# Mutating a minibinder against a bacterial plasmid stabilization protein

The target is a bacterial plasmid stabilization protein.

Target sequence: MYTIVVSHSAEKDLERLPNAILKRVVIAIDGLASEPRPSGCKKLKGEKEQLYRVRIGDYRIIYMIADKIQVVDIRRIRHRKEVYE

The binder is a helical miniprotein of 65 residues.

Starting sequence: EEERRARREAFRGVLELIRILSSPSISKAEAKARAEEIYKKYKPIFEKYGKFFRRLFRRILKMAQ

Modelled complex:
């Protein structure tokens, strides 16, 4: 099982989430502990780190996987339209 | 790394809350009582390095009202 670490940036992102999506996002983050590469995850190209994203509604959870130490580091939680801005 | 461990434990408390609130067979009064027990269990962690997770816990509990 992987250890979940929530970055300070992701903490701020969680506080800004609408109530309608908050519980779904927290549950999805927890699920990464047992399956860090769930169906529908996508590896982000061009990154030096192993960065992935999963979609929850209109939001993306952006996280890093460190397999050797079995850590999932939650980096950002962004609205999909924020990526285009 | 005491702070990182404390923050991981605080997150676990939030997850326990969500599991209780998501149970379809628990009454609103039972869910509130169980939430208070969870808060007491994690209160030392919340106060030490888990202030964000304490706010998140309270927000989720308020949403269930």
């Amino acid at each position: 099982m992987y250890t979940i670490v929530v970055s300070h940036s992701a903490e701020k992102d969680l506080e800004r989430l609408p109530n309608a999506i908050l519980k779904r996002v927290v549950i999805a983050i927890d699920g990464l502990a047992s399956e860090p590469r769930p169906s529908g995850c996508k590896k982000l190209k061009g990154e030096k780190e192993q960065l992935y994203r999963v979609r929850i509604g209109d939001y993306r959870i952006i996280y890093m996987i460190a397999d050797k130490i079995q850590v999932v580091d939650i980096r950002r939680i962004r609205h999909r339209k924020e990526v285009y801005e | 790394e005491e702070e990182r461990r404390a923050r991981r434990e605080a997150f676990r408390g939030v997850l326990e809350l969500i599991r209780i609130l998501s149970s379809p067979s628990i009454s609103k009064a039972e869910a509130k009582a169980r939430a208070e027990e969870i808060y007491k269990k994690y209160k030392p962690i919340f106060e030490k390095y888990g202030k964000f997770f304490r706010r998140l816990f309270r927000r989720i509990l308020k949403m269930a009202q």

The site lies in the target's N-terminal region and comprises a strand (T3 to V6), a helix bearing E11, L14 and E15, a loop (L17 to N19), and a helix bearing L22, V26, I27 and D30. Binder helix 1 initially lies against the strand and the later helix, while helix 3 mainly covers the stretch from target E11 to L22.

All structures and effects on binding described here are computed, and none has been checked by experiment. Each mutant is made from, and compared with, the parent, meaning the best binder design so far.

## 1. E3Q, F11Y and R59K

Together, E3Q, F11Y and R59K are predicted to be very harmful, and the starting design remains the parent. In the parent, binder F11 rests on target I4, V26 and I29, while binder E3 only grazes target H8. Binder R59 hydrogen-bonds to target N19 and the backbone of L14, E15 and L17. The mutant cannot be placed reliably. A hydroxyl in a nonpolar patch or the loss of arginine's branched hydrogen-bonding group could each be responsible.

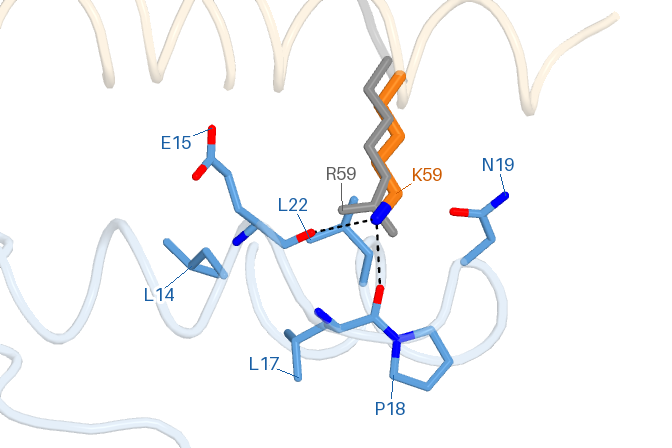
R59K is shown with the old side chain in gray, the new one in orange, and target L14, E15, L17, P18, N19 and L22 in blue. Dashes in these pictures mark polar contacts in a single prediction; a bond that most other predictions lack is treated as absent in the text.

## 2. R8V and K32I

The pair R8V and K32I is predicted to be very helpful, and this mutant becomes the parent. In helix 1, valine touches target T3 as arginine did, while position 32 in helix 2 has no lasting target contact either way. Binder R7 loses its hydrogen bond to target H8. These contacts do not explain the gain.

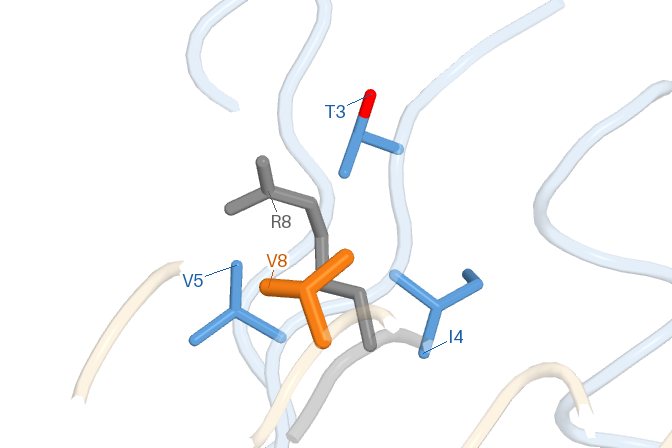
R8V is shown beside target T3, I4 and V5.

## 3. F52Y

F52Y is predicted to be harmful and is dropped. The phenylalanine in helix 3 lies against target E11, L14 and E15; tyrosine trades L14 for K12 and adds a backbone hydrogen bond to E11. Helix 1 contacts shift, and the salt bridges from binder R7 to target E11 and binder R55 to target E15 disappear. Accommodating the hydroxyl may disturb the surrounding fit.

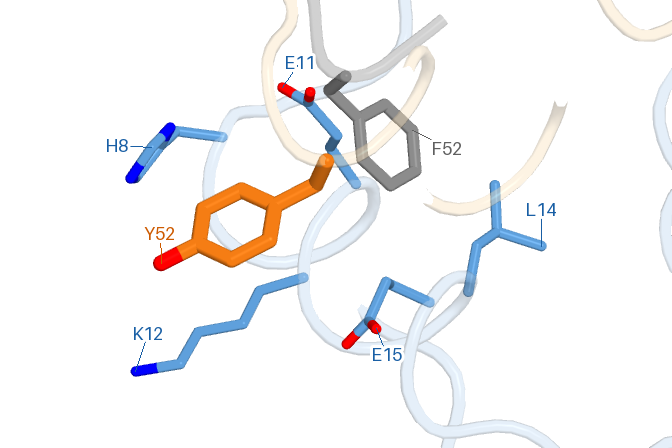
F52Y is shown with target H8, E11, K12, L14 and E15.

## 4. R7H, F53Y and I60Y

Combining R7H, F53Y and I60Y is predicted to be very harmful, so the parent stands. No dependable binding orientation emerges. In the parent, binder R7 hydrogen-bonds to the target V6 backbone and pairs with target E11, binder F53 contacts the same residues, and binder I60 brushes target L22 and V26. Histidine probably lacks the reach and charge to replace arginine, though either tyrosine may also contribute.

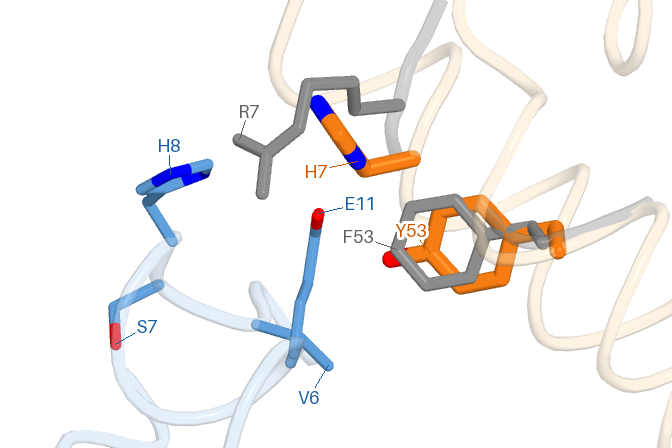
R7H and F53Y are shown near target V6, S7, H8 and E11.

## 5. F52W

On its own, F52W is predicted to be very harmful and is discarded. Like tyrosine, tryptophan keeps contact with target E11 and E15 but exchanges L14 for K12. The larger ring fares worse, suggesting that this position has little room for anything bigger than phenylalanine.

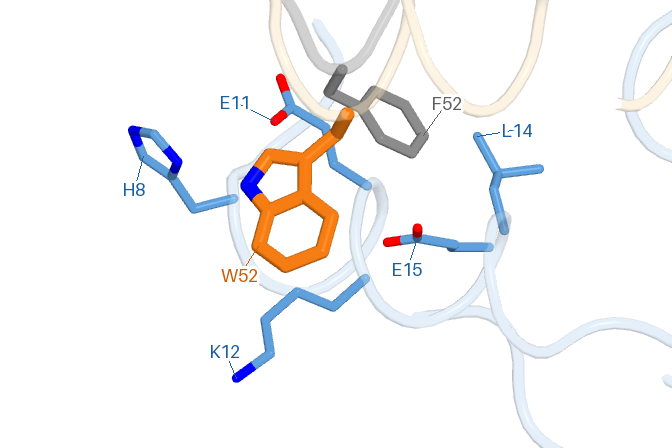
F52W is shown with target H8, E11, K12, L14 and E15.

## 6. E3N, F11L and R59K

The set E3N, F11L and R59K is predicted to be very harmful and is not kept. The mutant's position on the target is uncertain. Binder E3 has only a marginal contact with target H8 to lose, but leucine may underfill the space that binder F11 occupies against target I4, V6, V26 and I29. R59K, shared with mutant 1, may again disrupt hydrogen bonding around the target loop, although neither mutant isolates it.

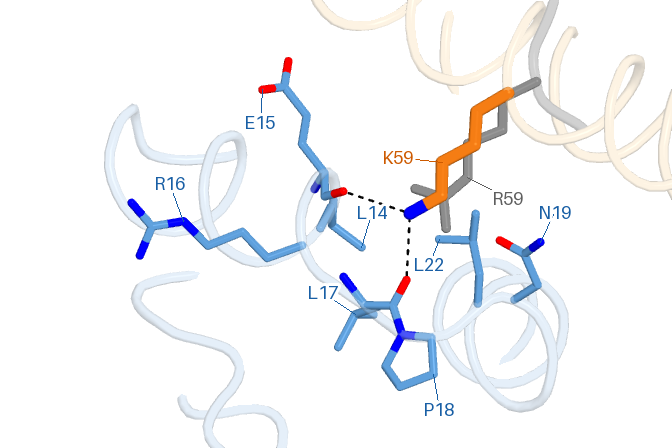
R59K is shown beside target L14 to N19 and L22.

## 7. I60L

I60L is predicted to be helpful and is carried forward. Isoleucine in helix 3 scarcely reaches target L22 and V26, whereas leucine settles against target L22 and K23. The side chains are equal in size, so branching farther from the backbone probably suits this surface better. The gain comes despite binder V8 losing contact with target T3.

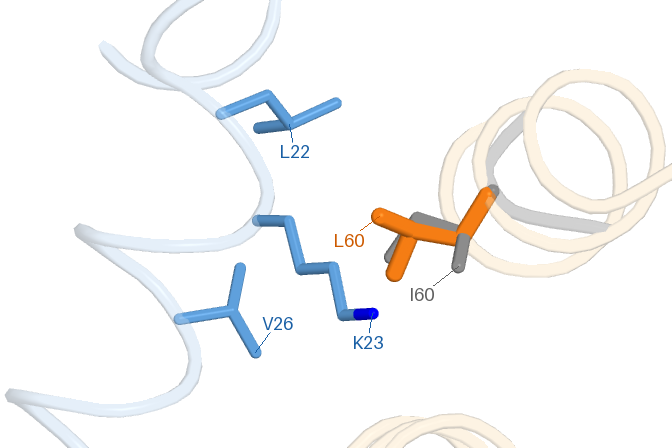
I60L is shown with target L22, K23 and V26.

## 8. L15R

L15R is predicted to be harmless but offers no advantage, leaving the parent unchanged. Arginine in helix 1 preserves leucine's contact with target D30 and adds a salt bridge to it. Exposed ion pairs often yield little once the cost of shedding water is paid, which may apply here.

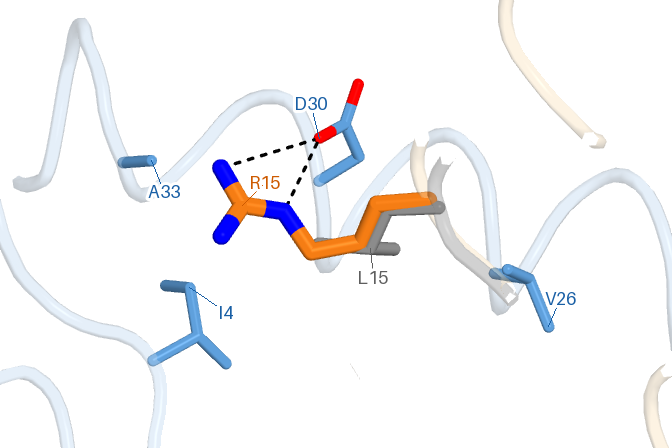
L15R is shown near target I4, V26, D30 and A33.

## 9. R12M and A35G

R12M with A35G is predicted to be helpful, and both enter the parent. Binder R12 only skims target T3, and methionine makes no persistent contact. Position 35 in helix 2 is off the interface before and after, and binder L60 loses its contact with target K23. Nothing in these contacts accounts for the improvement.

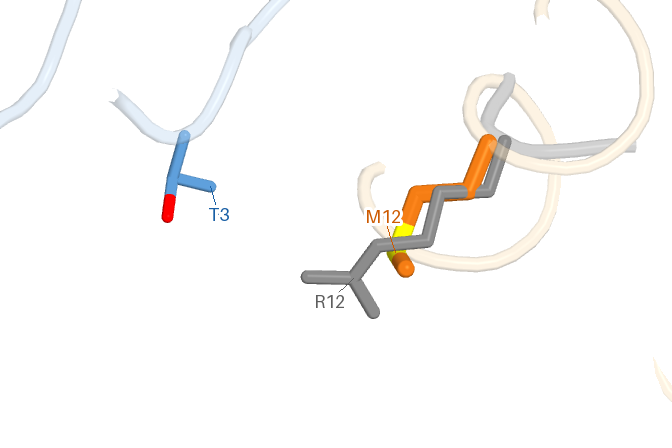
R12M is shown with target T3.

## 10. I20V, S22V and F52A

Jointly, I20V, S22V and F52A are predicted to be helpful, giving a new parent. Binder S22 hardly meets target K23 and I27, whereas valine makes a nonpolar contact with I27. Alanine at 52 retains target E11 and E15 but releases L14, which binder L56 now touches. Position 20 stays off the interface. The added packing and the reduced bulk are both plausible causes, but their effects cannot be separated.

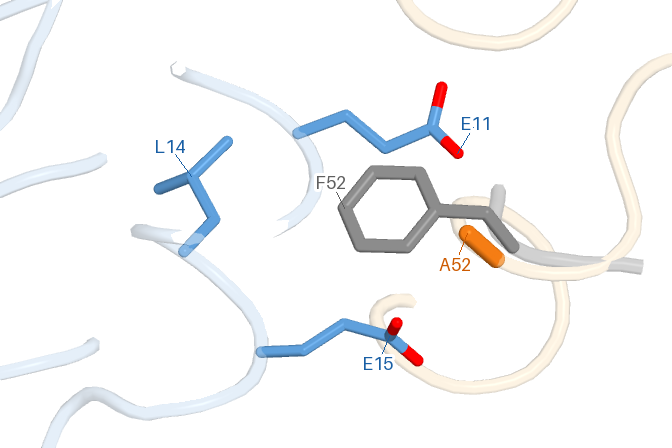
F52A is shown beside target E11, L14 and E15.

## 11. F53E and L56I

The combination of F53E and L56I is predicted to be neutral and is not adopted. Glutamate gives up phenylalanine's contact with target V6 and puts a negative charge near target E11. Isoleucine keeps leucine's contacts with target L14 and L22 and adds E15, while binder R7 regains its hydrogen bond to target H8. Gains and losses may cancel.

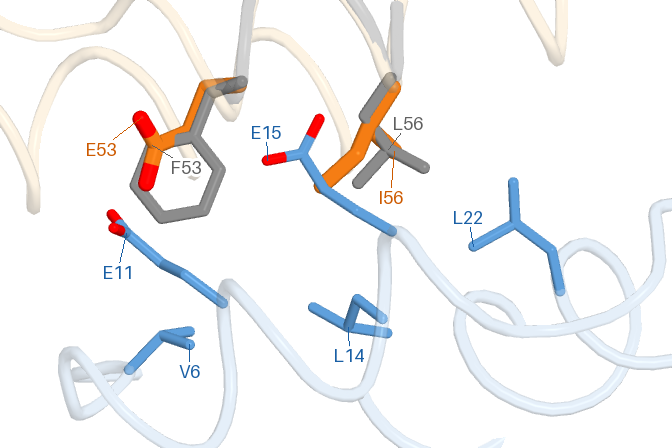
L56I and F53E are shown with target V6, E11, L14, E15 and L22.

## 12. E9I and A10G

E9I and A10G are predicted to be harmless together, and the parent is retained. Neither helix 1 position engages the target steadily before or after mutation, which is consistent with the lack of effect.

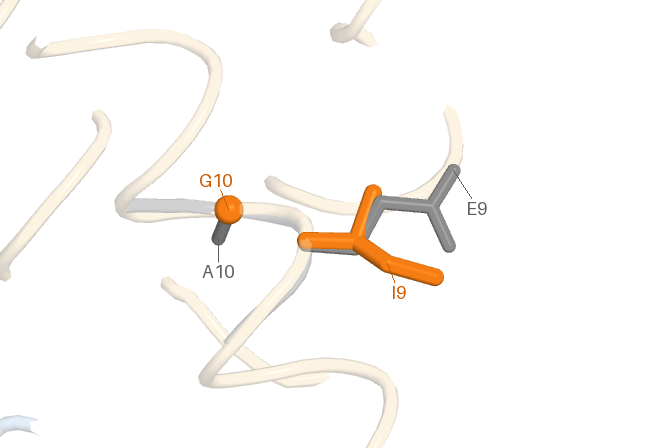
E9I and A10G are shown, with no target residue near enough to draw.

## 13. G50A

For G50A the prediction is neutral, so glycine stays. This binder loop position has no stable target contact with either residue. Nearby, binder A52 loses contact with target E15 and binder L56 with target L14, at no apparent cost.

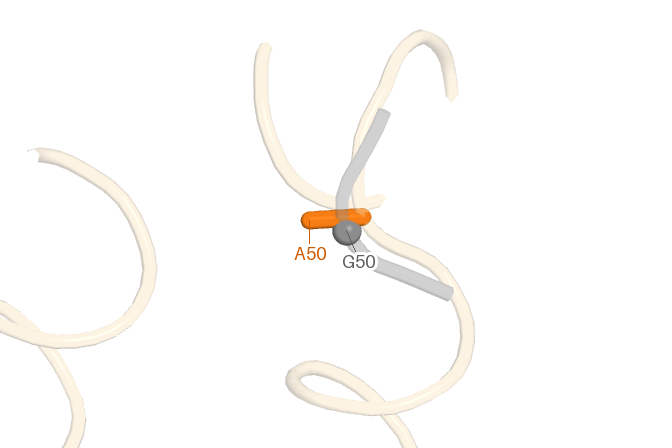
G50A is shown without target residues, as none lies close by.

## 14. L56F, R59Q and L60I

Introducing L56F, R59Q and L60I is predicted to be very harmful, and the mutant is set aside. It yields no trustworthy model of the complex. In the parent, all of these helix 3 residues meet target L22, and binder R59 also hydrogen-bonds to target E15, L17 and N19. Phenylalanine may crowd the patch, glutamine is shorter than arginine and uncharged, and L60I reverses an earlier gain. The share of each is unknown.

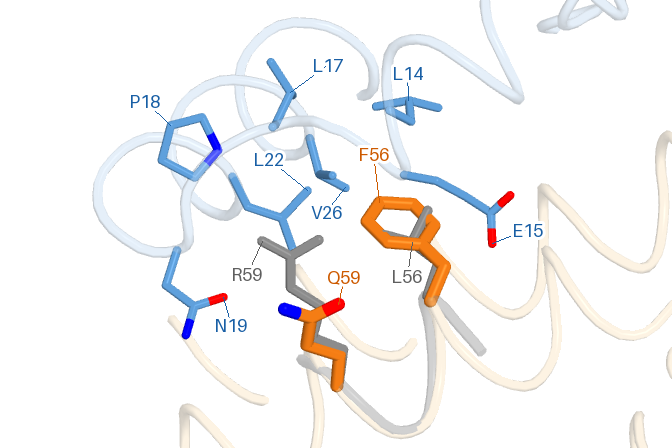
R59Q and L56F, with the mutant overlaid on the parent's pose, are shown near target L14, E15, L17, P18, N19, L22 and V26.

## 15. L15R and F53E

Paired, L15R and F53E are predicted to be harmful, and neither is kept. Arginine maintains contact with target I4 and D30 and forms a salt bridge to D30. Glutamate loses phenylalanine's packing against target V6 and E11 while sitting near the like charge of E11, and binder I18, A52 and L56 also shed contacts. Since L15R alone is neutral in an earlier parent, F53E or the pairing is the likelier cause.

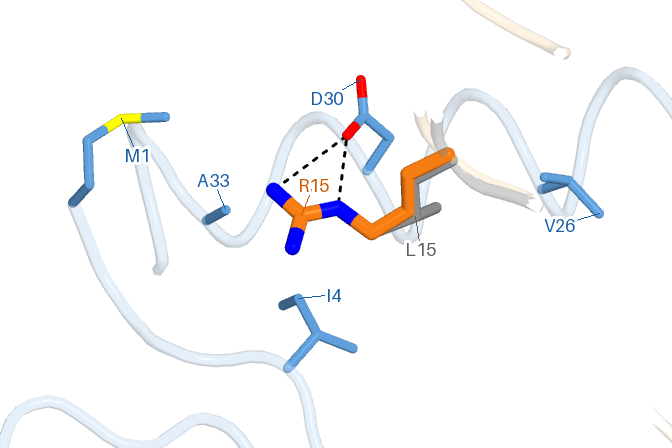
L15R is shown with target M1, I4, V26, D30 and A33.

## 16. L15R and I18A

L15R with I18A is predicted to be harmless, without displacing the parent. Arginine again pairs with target D30. Alanine at 18 still touches target V26 and I27 but no longer reaches D30. New contacts from binder V14 to target V26, and from binder L21 and V22 to target K23, may make up for the smaller side chain.

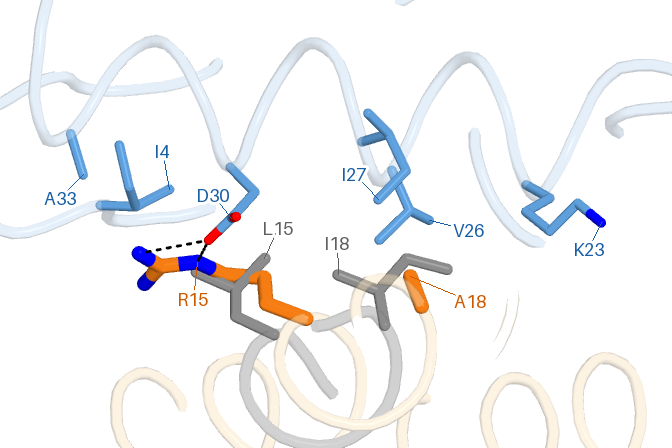
L15R and I18A are shown near target I4, K23, V26, I27, D30 and A33.

## 17. L15R and L56I

The predicted effect of L15R plus L56I is neutral, and the parent holds. Arginine adds its salt bridge to target D30, and isoleucine reaches target E15 as well as L14 and L22. Binder I18 trades target D30 for K23. As in mutant 8, an added contact need not improve predicted binding.

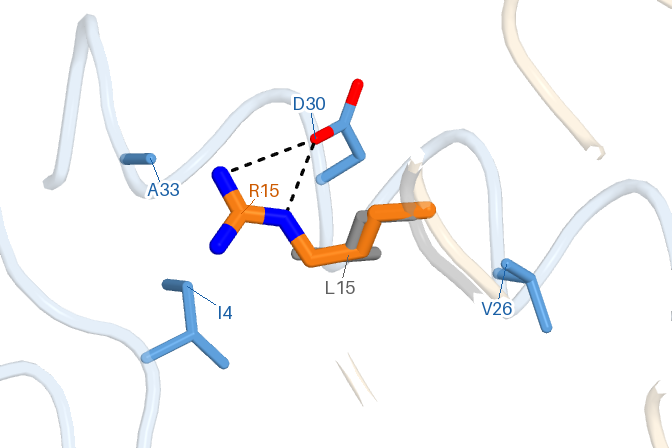
L15R is shown beside target I4, V26, D30 and A33.

## 18. I26L and F53E

Taken together, I26L and F53E are predicted to be harmless and are not carried forward. Binder loop position 26 stays clear of the target. Glutamate again forfeits packing against target V6 and E11 and sits near the latter's charge, while binder A52 and L56 lose contacts. Similar losses accompany a harmful outcome in mutant 15, so the contacts leave the difference unexplained.

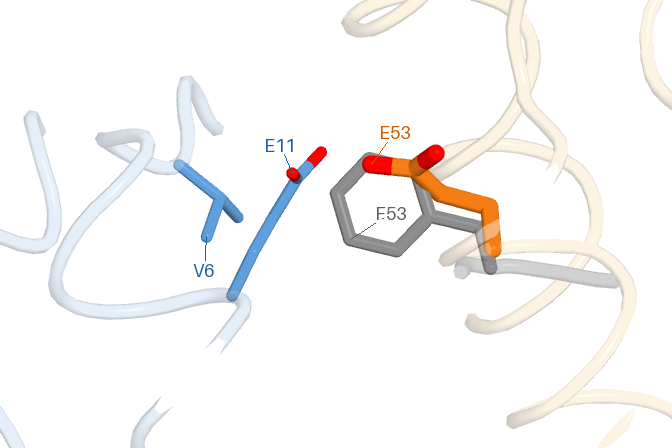
F53E is shown with target V6 and E11.

## The final design

The best design overall is mutant 10, which carries R8V, R12M, I20V, S22V, K32I, A35G, F52A and I60L. It is predicted to be a large improvement on the start, and its interface is modelled with confidence.

Final sequence: EEERRARVEAFMGVLELIRVLVSPSISKAEAIARGEEIYKKYKPIFEKYGKAFRRLFRRLLKMAQ

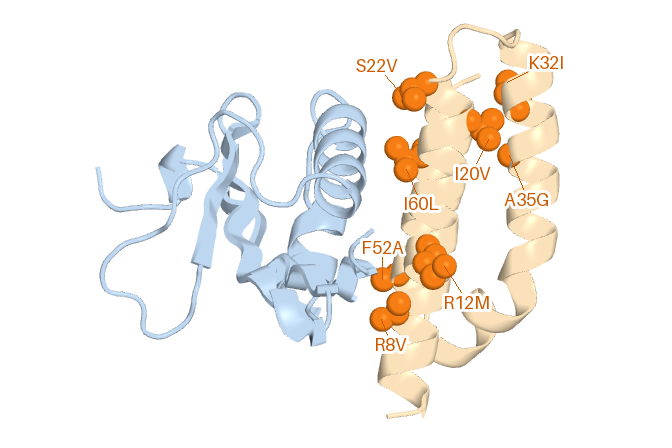
The final complex is shown with the target in pale blue, the binder in pale orange, and side chains that differ from the start as orange spheres.

## What this target wants from a binder

The predictions favor a nonpolar face on helices 1 and 3, bordered by arginines. On helix 1, binder F11 covers target I4, V6 and I29, and binder L15, I18 and V22 extend the packing across target I4, V26, I27 and D30. Position 15 also accepts arginine, with or without alanine at 18. On helix 3, leucine at 60 is preferred to isoleucine against target L22, K23 and V26, and an aliphatic residue at 56 suits target L14 and L22. Alanine suffices at 52, binder F53 covers target V6, and binder M63 rests on target N19.

Binder R7, R19 and R55 pair with target E11, D30 and E15, respectively. Binder R7 also hydrogen-bonds to the target strand's backbone, and binder R59 to the backbone in and beside the target loop. Every mutant replacing binder R7, F11 or R59 fares far worse, always alongside other mutations, so keeping them is prudent although their separate importance is unproven.

The predictions disfavor tyrosine and especially tryptophan at 52. Glutamate at 53, next to target E11, appears only in neutral or harmful combinations, and an extra salt bridge to target D30 brings no predicted gain.